# Design review: a nanobody against a Synechococcus alpha/beta hydrolase

Target, an alpha/beta hydrolase from unclassified Synechococcus (possibly one domain): MTPAFGGTVERLQLDLAGHRLGIMLERSGPRTAPLWLLLPALSTVSSRSEWKPLAEAVGDQRQLASLDWPGFGDSDRPAIGYDASLLRSALRAVLSYLHTIHPGRHNGSAGCGSWSPHR

Starting nanobody (VHH): QVQLQESGGGLVQAGGSLRLSCAASGRPSSLTATGWFRQAPGKEREFVAAIDWSDDSTKYVDSVKGRFTISRDNSKNTVYLEMNSLKPEDTAVYYCGAQPYVVESDPFSGRAAYWGQGTQVTVSS

Predicted complex (target, then binder):
């Protein structure tokens, strides 16, 4: 799977609406830099690739993460209904994953706020 | 959002058996994988076993293969760890951990989004 903005790609398998769906996630930038989660527009041609110009502009100043929504981009597209509840579940799973692996949340190191949907 | 509660720990003689349970509540239908971990005093938490909820595929640390079995009961949102042929080195606090995803390149990396409070297992000789 080819990166859309020069990062490392990862596929997360989720159970959504009774289906097992692979969701594409890409991360770039230094692991110690602040993390920006970039959400693609919900359009008929949605893709994380829309963030390539931003990734090129910020270079190594930020850690970037973006997903392809279920039904779009490199994510799985079974013939099911794609509603807000399904999209929220996908986003929640990605946030959960990023929270568990984000090194910038080191206890006592930076002292700055970090984002967390669960802690 | 998701709460996990372990039960079934206790004191058992070497060679004996125990069955641990991990009951999930809150949003259990959002979970994709559940695992068991253990931490002995003065040691780091270690991975023991995990199960993928969609296909019941499993993974075990080598030291428990053939002795421990992980399984689940979808109707009760519960995952079990059957522990047989217990040894004193199995003594630890056992935690269940769960997550709403499986990483395809590393289906179980020893991480979890949700944790229980733990249940003590003590194996006497």
């Amino acid at each position: 799977m080819t990166p859309a903005f020069g990062g490392t790609v990862e596929r997360l398998q989720l159970d959504l609406a009774g289906h097992r769906l692979g969701i594409m996630l890409e991360r770039s930038g230094p692991r110690t830099a602040p993390l920006w989660l970039l959400l693609p527009a919900l359009s008929t041609v949605s893709s994380r690739s829309e963030w390539k110009p931003l990734a090129e502009a910020v270079g190594d100043q930020r850690q970037l993460a973006s997903l392809d929504w279920p039904g779009f981009g490199d994510s799985d597209r079974p013939a099911i209904g794609y509603d807000a509840s399904l999209l929220r579940s996908a986003l929640r799973a990605v946030l959960s994953y990023l929270h568990t692996i984000h090194p910038g949340r080191h206890n006592g190191s930076a002292g700055c706020g970090s984002w967390s949907p669960h802690r | 959002q998701v709460q996990l509660q372990e039960s079934g720990g206790g004191l058992v003689q070497a060679g004996g058996s125990l069955r641990l349970s991990c009951a999930a509540s809150g949003r259990p239908s959002s979970l994709t994988a559940t695992g068991w971990f253990r931490q002995a005093p003065g040691k780091e938490r270690e991975f023991v076993a995990a199960i993928d909820w969609s296909d019941d595929s499993t993974k075990y640390v080598d030291s428990v293969k053939g002795r421990f079995t992980i399984s689940r009961d979808n109707s009760k949102n519960t995952v079990y760890l059957e522990m047989n042929s217990l040894k004193p080195e199995d003594t630890a606090v056992y935690y269940c951990g769960a997550q709403p995803y499986v990483v395809e390149s590393d289906p179980f990396s020893g991480r979890a989004a949700y944790w229980g409070q733990g249940t003590q297992v003590t194996v006497s000789s």

The site spans target strand residues E10 to D15 and R20, and a helical face formed by R92, A93, S96, Y97, T100 and I101. The nanobody's CDR3 pairs backbone to backbone with target R11 and Q13 while resting against the helix, and its CDR2 residue D52 forms a salt bridge with target R20.

Residues are numbered sequentially along each chain, not by an antibody scheme, and all mutations are in the binder. Every structure and outcome here is a computational prediction of the interface, not a measurement.

## 1. P100A/Y101F

In CDR3, P100 rests on target A93 and S96, while Y101 lies against S96 and Y97 and hydrogen-bonds to T100. The variant greatly underperforms the starting design in silico. It cannot be placed reliably, perhaps because it loses proline's rigidity, tyrosine's hydroxyl or both.

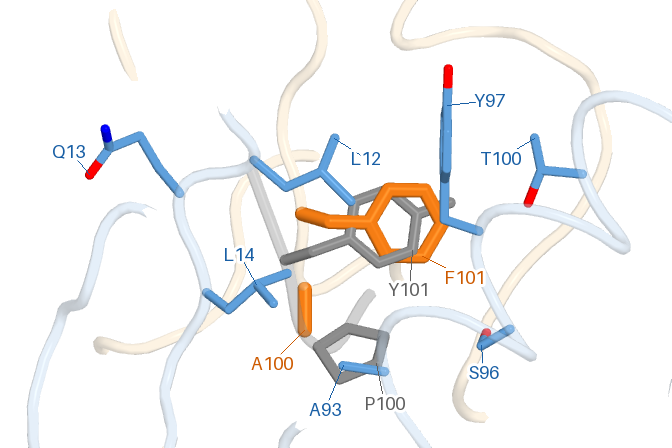
P100A/Y101F, with old side chains gray, new ones orange and target residues, including A93, S96, Y97 and T100, blue. Dashes in these pictures mark polar contacts in a single prediction; the text goes by what most predictions agree on, which may be fewer bonds.

## 2. P100Y/V103T

P100 meets the target helix, and nearby V103 nestles against target E10, L12 and Y97. Predicted affinity is far lower, with no dependable binding pose. Tyrosine may crowd the helix, or polar threonine may suit the largely hydrophobic patch poorly.

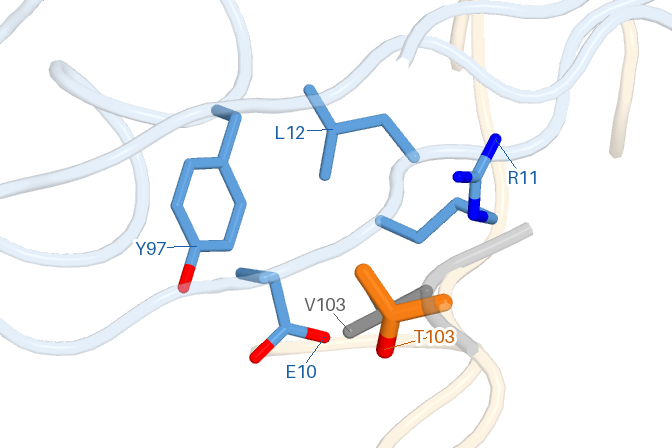
V103T beside target E10, R11, L12 and Y97.

## 3. A113S

A113, late in CDR3, only grazes target S96 and T100. The mutation is predicted to be harmless but brings no gain, so the starting design remains the current lead. Serine grazes the same residues, suggesting that its hydroxyl adds little here.

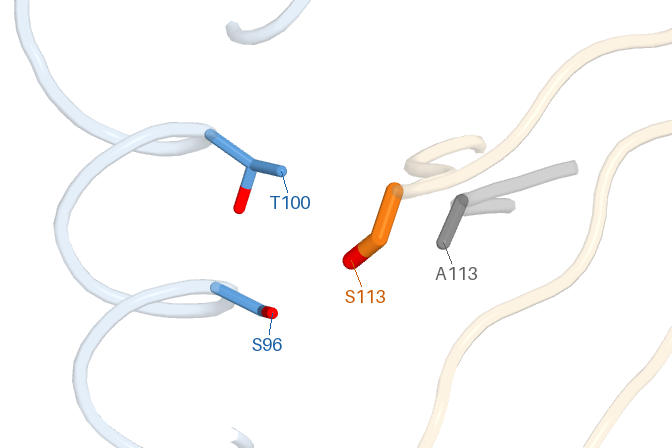
A113S beside target S96 and T100.

## 4. V103I/S105N

In CDR3, V103 contacts target E10, L12 and Y97, and S105 hydrogen-bonds to E10. The pair is predicted to be very harmful, leaving the binding mode uncertain. Both side chains grow, so either may exceed the available space.

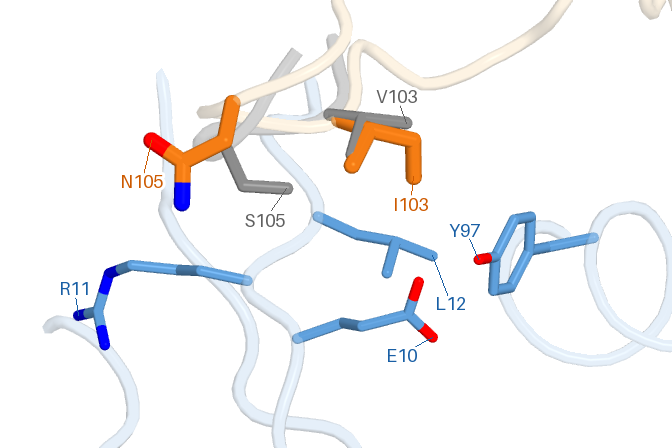
V103I/S105N near target E10, R11, L12 and Y97.

## 5. V102I/A113S

V102 in CDR3 shares a backbone hydrogen bond with target Q13, and A113 brushes S96 and T100. The variant outperforms the starting design in silico and becomes the current lead.

Both positions keep their contacts, while binder S54 stops pressing against target R20 and binder S105 loses its bond to E10. Since A113S alone is neutral, V102I probably supplies the gain. Isoleucine keeps valine's strand-friendly beta branching and adds hydrophobic bulk, though the contacts do not explain the benefit.

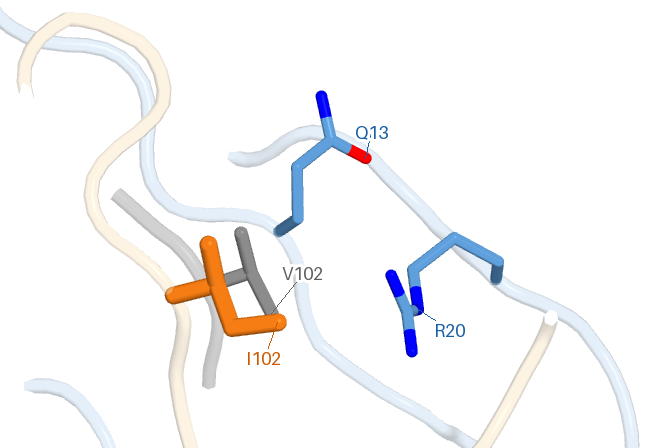
V102I with target Q13 and R20.

## 6. S113R

S113 makes only glancing contact with target S96 and T100. Predicted affinity is lower than the current lead's, so serine stays. Arginine lies more fully against both residues, and binder S105 regains its bond to target E10. These additions do not explain the loss, though confining a long, charged side chain may cost more than it returns.

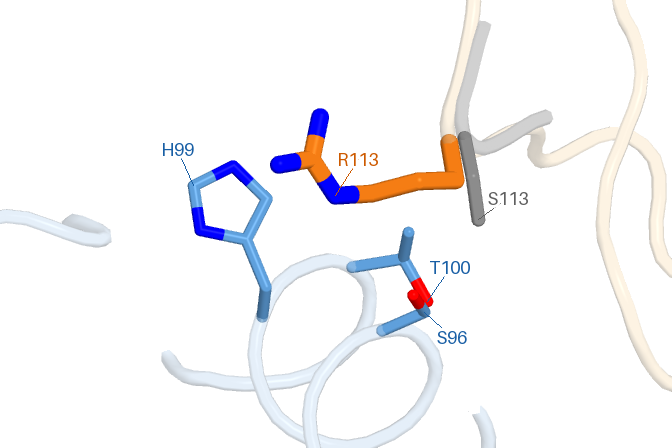
S113R near target S96, H99 and T100.

## 7. I102N

I102 pairs with target Q13 through its backbone. This single mutation is predicted to be very harmful, and no trustworthy complex emerges. Asparagine offers the same backbone groups, so the side chain appears to matter, perhaps because a hydrophobic, beta-branched residue holds CDR3 in shape for pairing.

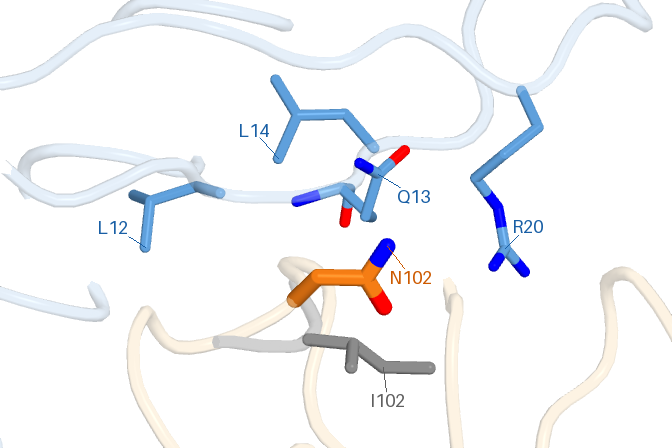
I102N laid onto the current lead's pose, with target L12, Q13, L14 and R20.

## 8. W53S

W53 in CDR2 skims target D15 and R20. The mutation is predicted to be helpful and joins V102I/A113S in the current lead. S53 hydrogen-bonds to target D15, and binder R27 now leans on target R92. A small hydroxyl probably suits this charged patch better than a bulky, scarcely engaged ring.

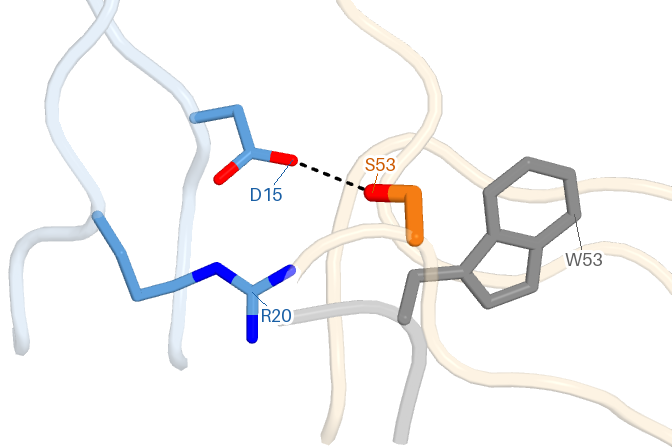
W53S beside target D15 and R20.

## 9. T32G/I102N

T32 in CDR1 sits against target L14, D15 and R20, while I102 pairs with Q13. The variant underperforms the current lead by a wide margin in silico and has no reliable pose. I102N could account for this alone, so the effect of T32G is unknown.

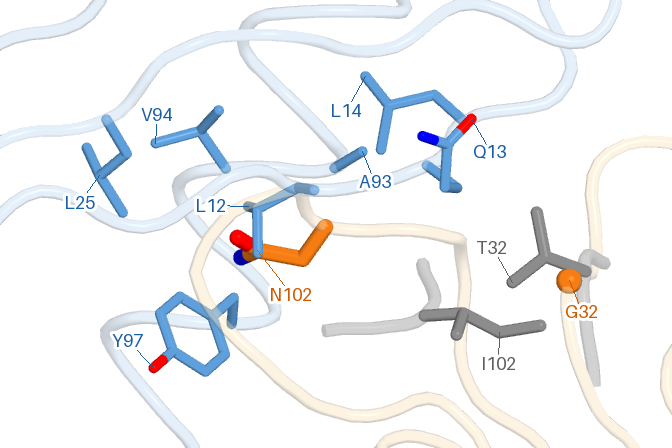
T32G/I102N laid onto the current lead's pose, with target residues including L12, Q13, L14 and Y97.

## 10. Y101F/E104R

Y101 lies on target S96 and Y97. E104, also in CDR3, rests against target R11, pairs with its backbone and hydrogen-bonds to Q13. Predicted affinity is much lower.

F101 keeps both helix contacts, but R104 loses the hydrogen bonds and only brushes R11. Repulsion between the two arginines is a plausible cause, although neither mutation is tested alone.

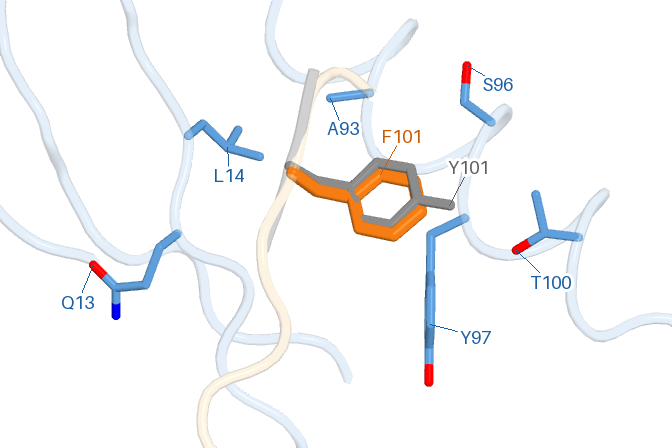
Y101F among target residues including A93, S96, Y97 and T100.

## 11. S54R

S54 in CDR2 hydrogen-bonds to target R20. The mutation is predicted to be strongly harmful. R54 contacts target D15 and R20, bringing like charges together. Binder S53 loses its bond to D15, although binder T32 gains one to that residue's backbone. Repulsion and the disrupted serine bonds probably outweigh the new contacts.

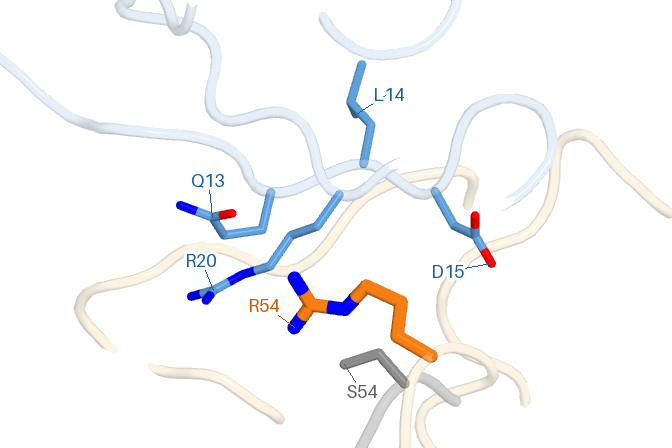
S54R near target Q13, L14, D15 and R20.

## 12. Y101W/S113N

In the current lead, Y101 contacts target S96 and Y97, and S113 now hydrogen-bonds to S96. Predicted affinity is higher with the two mutations, and both are carried forward.

W101 spans target S96, Y97 and T100, while N113 rests on S96 and hydrogen-bonds to its backbone. The broader ring and longer polar side chain may cover the helix better, but their contributions cannot be separated.

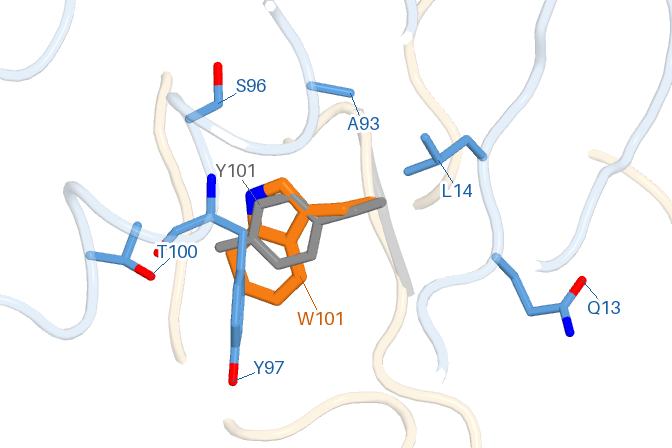
Y101W among target residues including A93, S96, Y97 and T100.

## 13. W101Q/V103H

W101 covers target S96, Y97 and T100, and V103 touches L12 and Y97. The variant severely underperforms the current lead in silico, with its placement unresolved. Making both side chains more polar likely weakens the hydrophobic contact around target Y97.

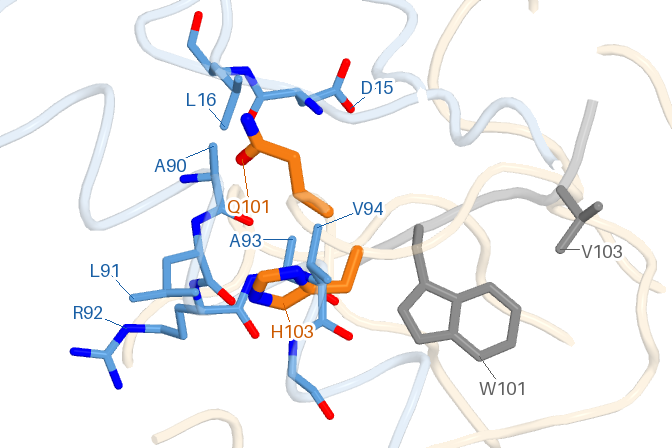
W101Q/V103H laid onto the current lead's pose, with target D15, L16 and A90 to L95.

## 14. I102N/Y114F

I102 pairs with target Q13, whereas Y114, at the end of CDR3, has no consistent target contact. Predicted affinity is far lower, and the complex cannot be modelled with confidence. This matches I102N alone and says little about Y114F.

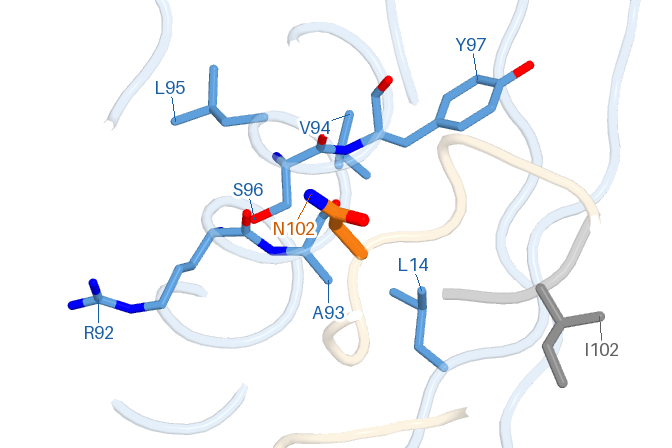
I102N laid onto the current lead's pose, with target L14 and R92 to Y97.

## 15. P100V/R111I

P100 meets target A93 and S96. R111, also in CDR3, lies along target T100 and I101 and hydrogen-bonds to T100. The pair is predicted to be highly harmful and yields no convincing pose. Losing proline's constraint, arginine's reach and hydrogen bond, or both could be responsible.

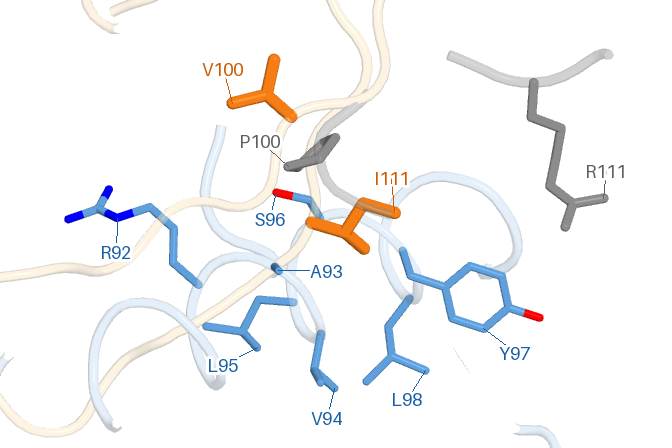
P100V/R111I laid onto the current lead's pose, with target R92 to L98.

## The resulting design

The best design is variant 12, which carries W53S/Y101W/V102I/A113N relative to the start. Its predicted affinity is far higher than the starting design's, and its interface is modelled with confidence.

Final sequence: QVQLQESGGGLVQAGGSLRLSCAASGRPSSLTATGWFRQAPGKEREFVAAIDSSDDSTKYVDSVKGRFTISRDNSKNTVYLEMNSLKPEDTAVYYCGAQPWIVESDPFSGRANYWGQGTQVTVSS

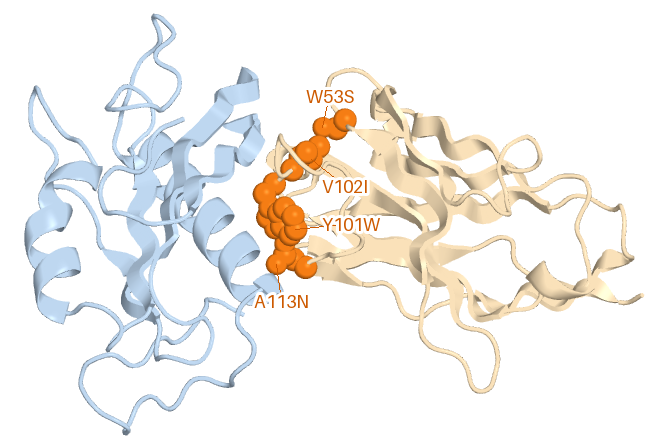
The final complex, with the target pale blue, the binder pale orange and side chains that differ from the start as orange spheres.

## What this target wants

The predictions favor a CDR3 that pairs with the target strand while covering the adjacent helix. Along the strand, that means hydrophobic, beta-branched I102 opposite target Q13, compact V103 against L12 and Y97, and acidic E104 beside R11. On the helix, the favored set is rigid P100, a large aromatic at 101, R111 reaching target T100 and I101, and a modest, neutral hydrogen-bonding residue at 113. Much of this evidence comes from paired mutations, so individual preferences remain tentative.

Around target D15 and R20, the predictions favor small hydroxyl side chains at binder positions 53 and 54, alongside the retained T32 contact and D52 salt bridge.

They disfavor asparagine at 102 and arginine at 54 or 113, each tested alone. Paired mutations also caution against replacing P100 or V103, or putting a positive charge at 104. Extra contact does not by itself raise predicted affinity, particularly when it brings a positive charge near a target arginine.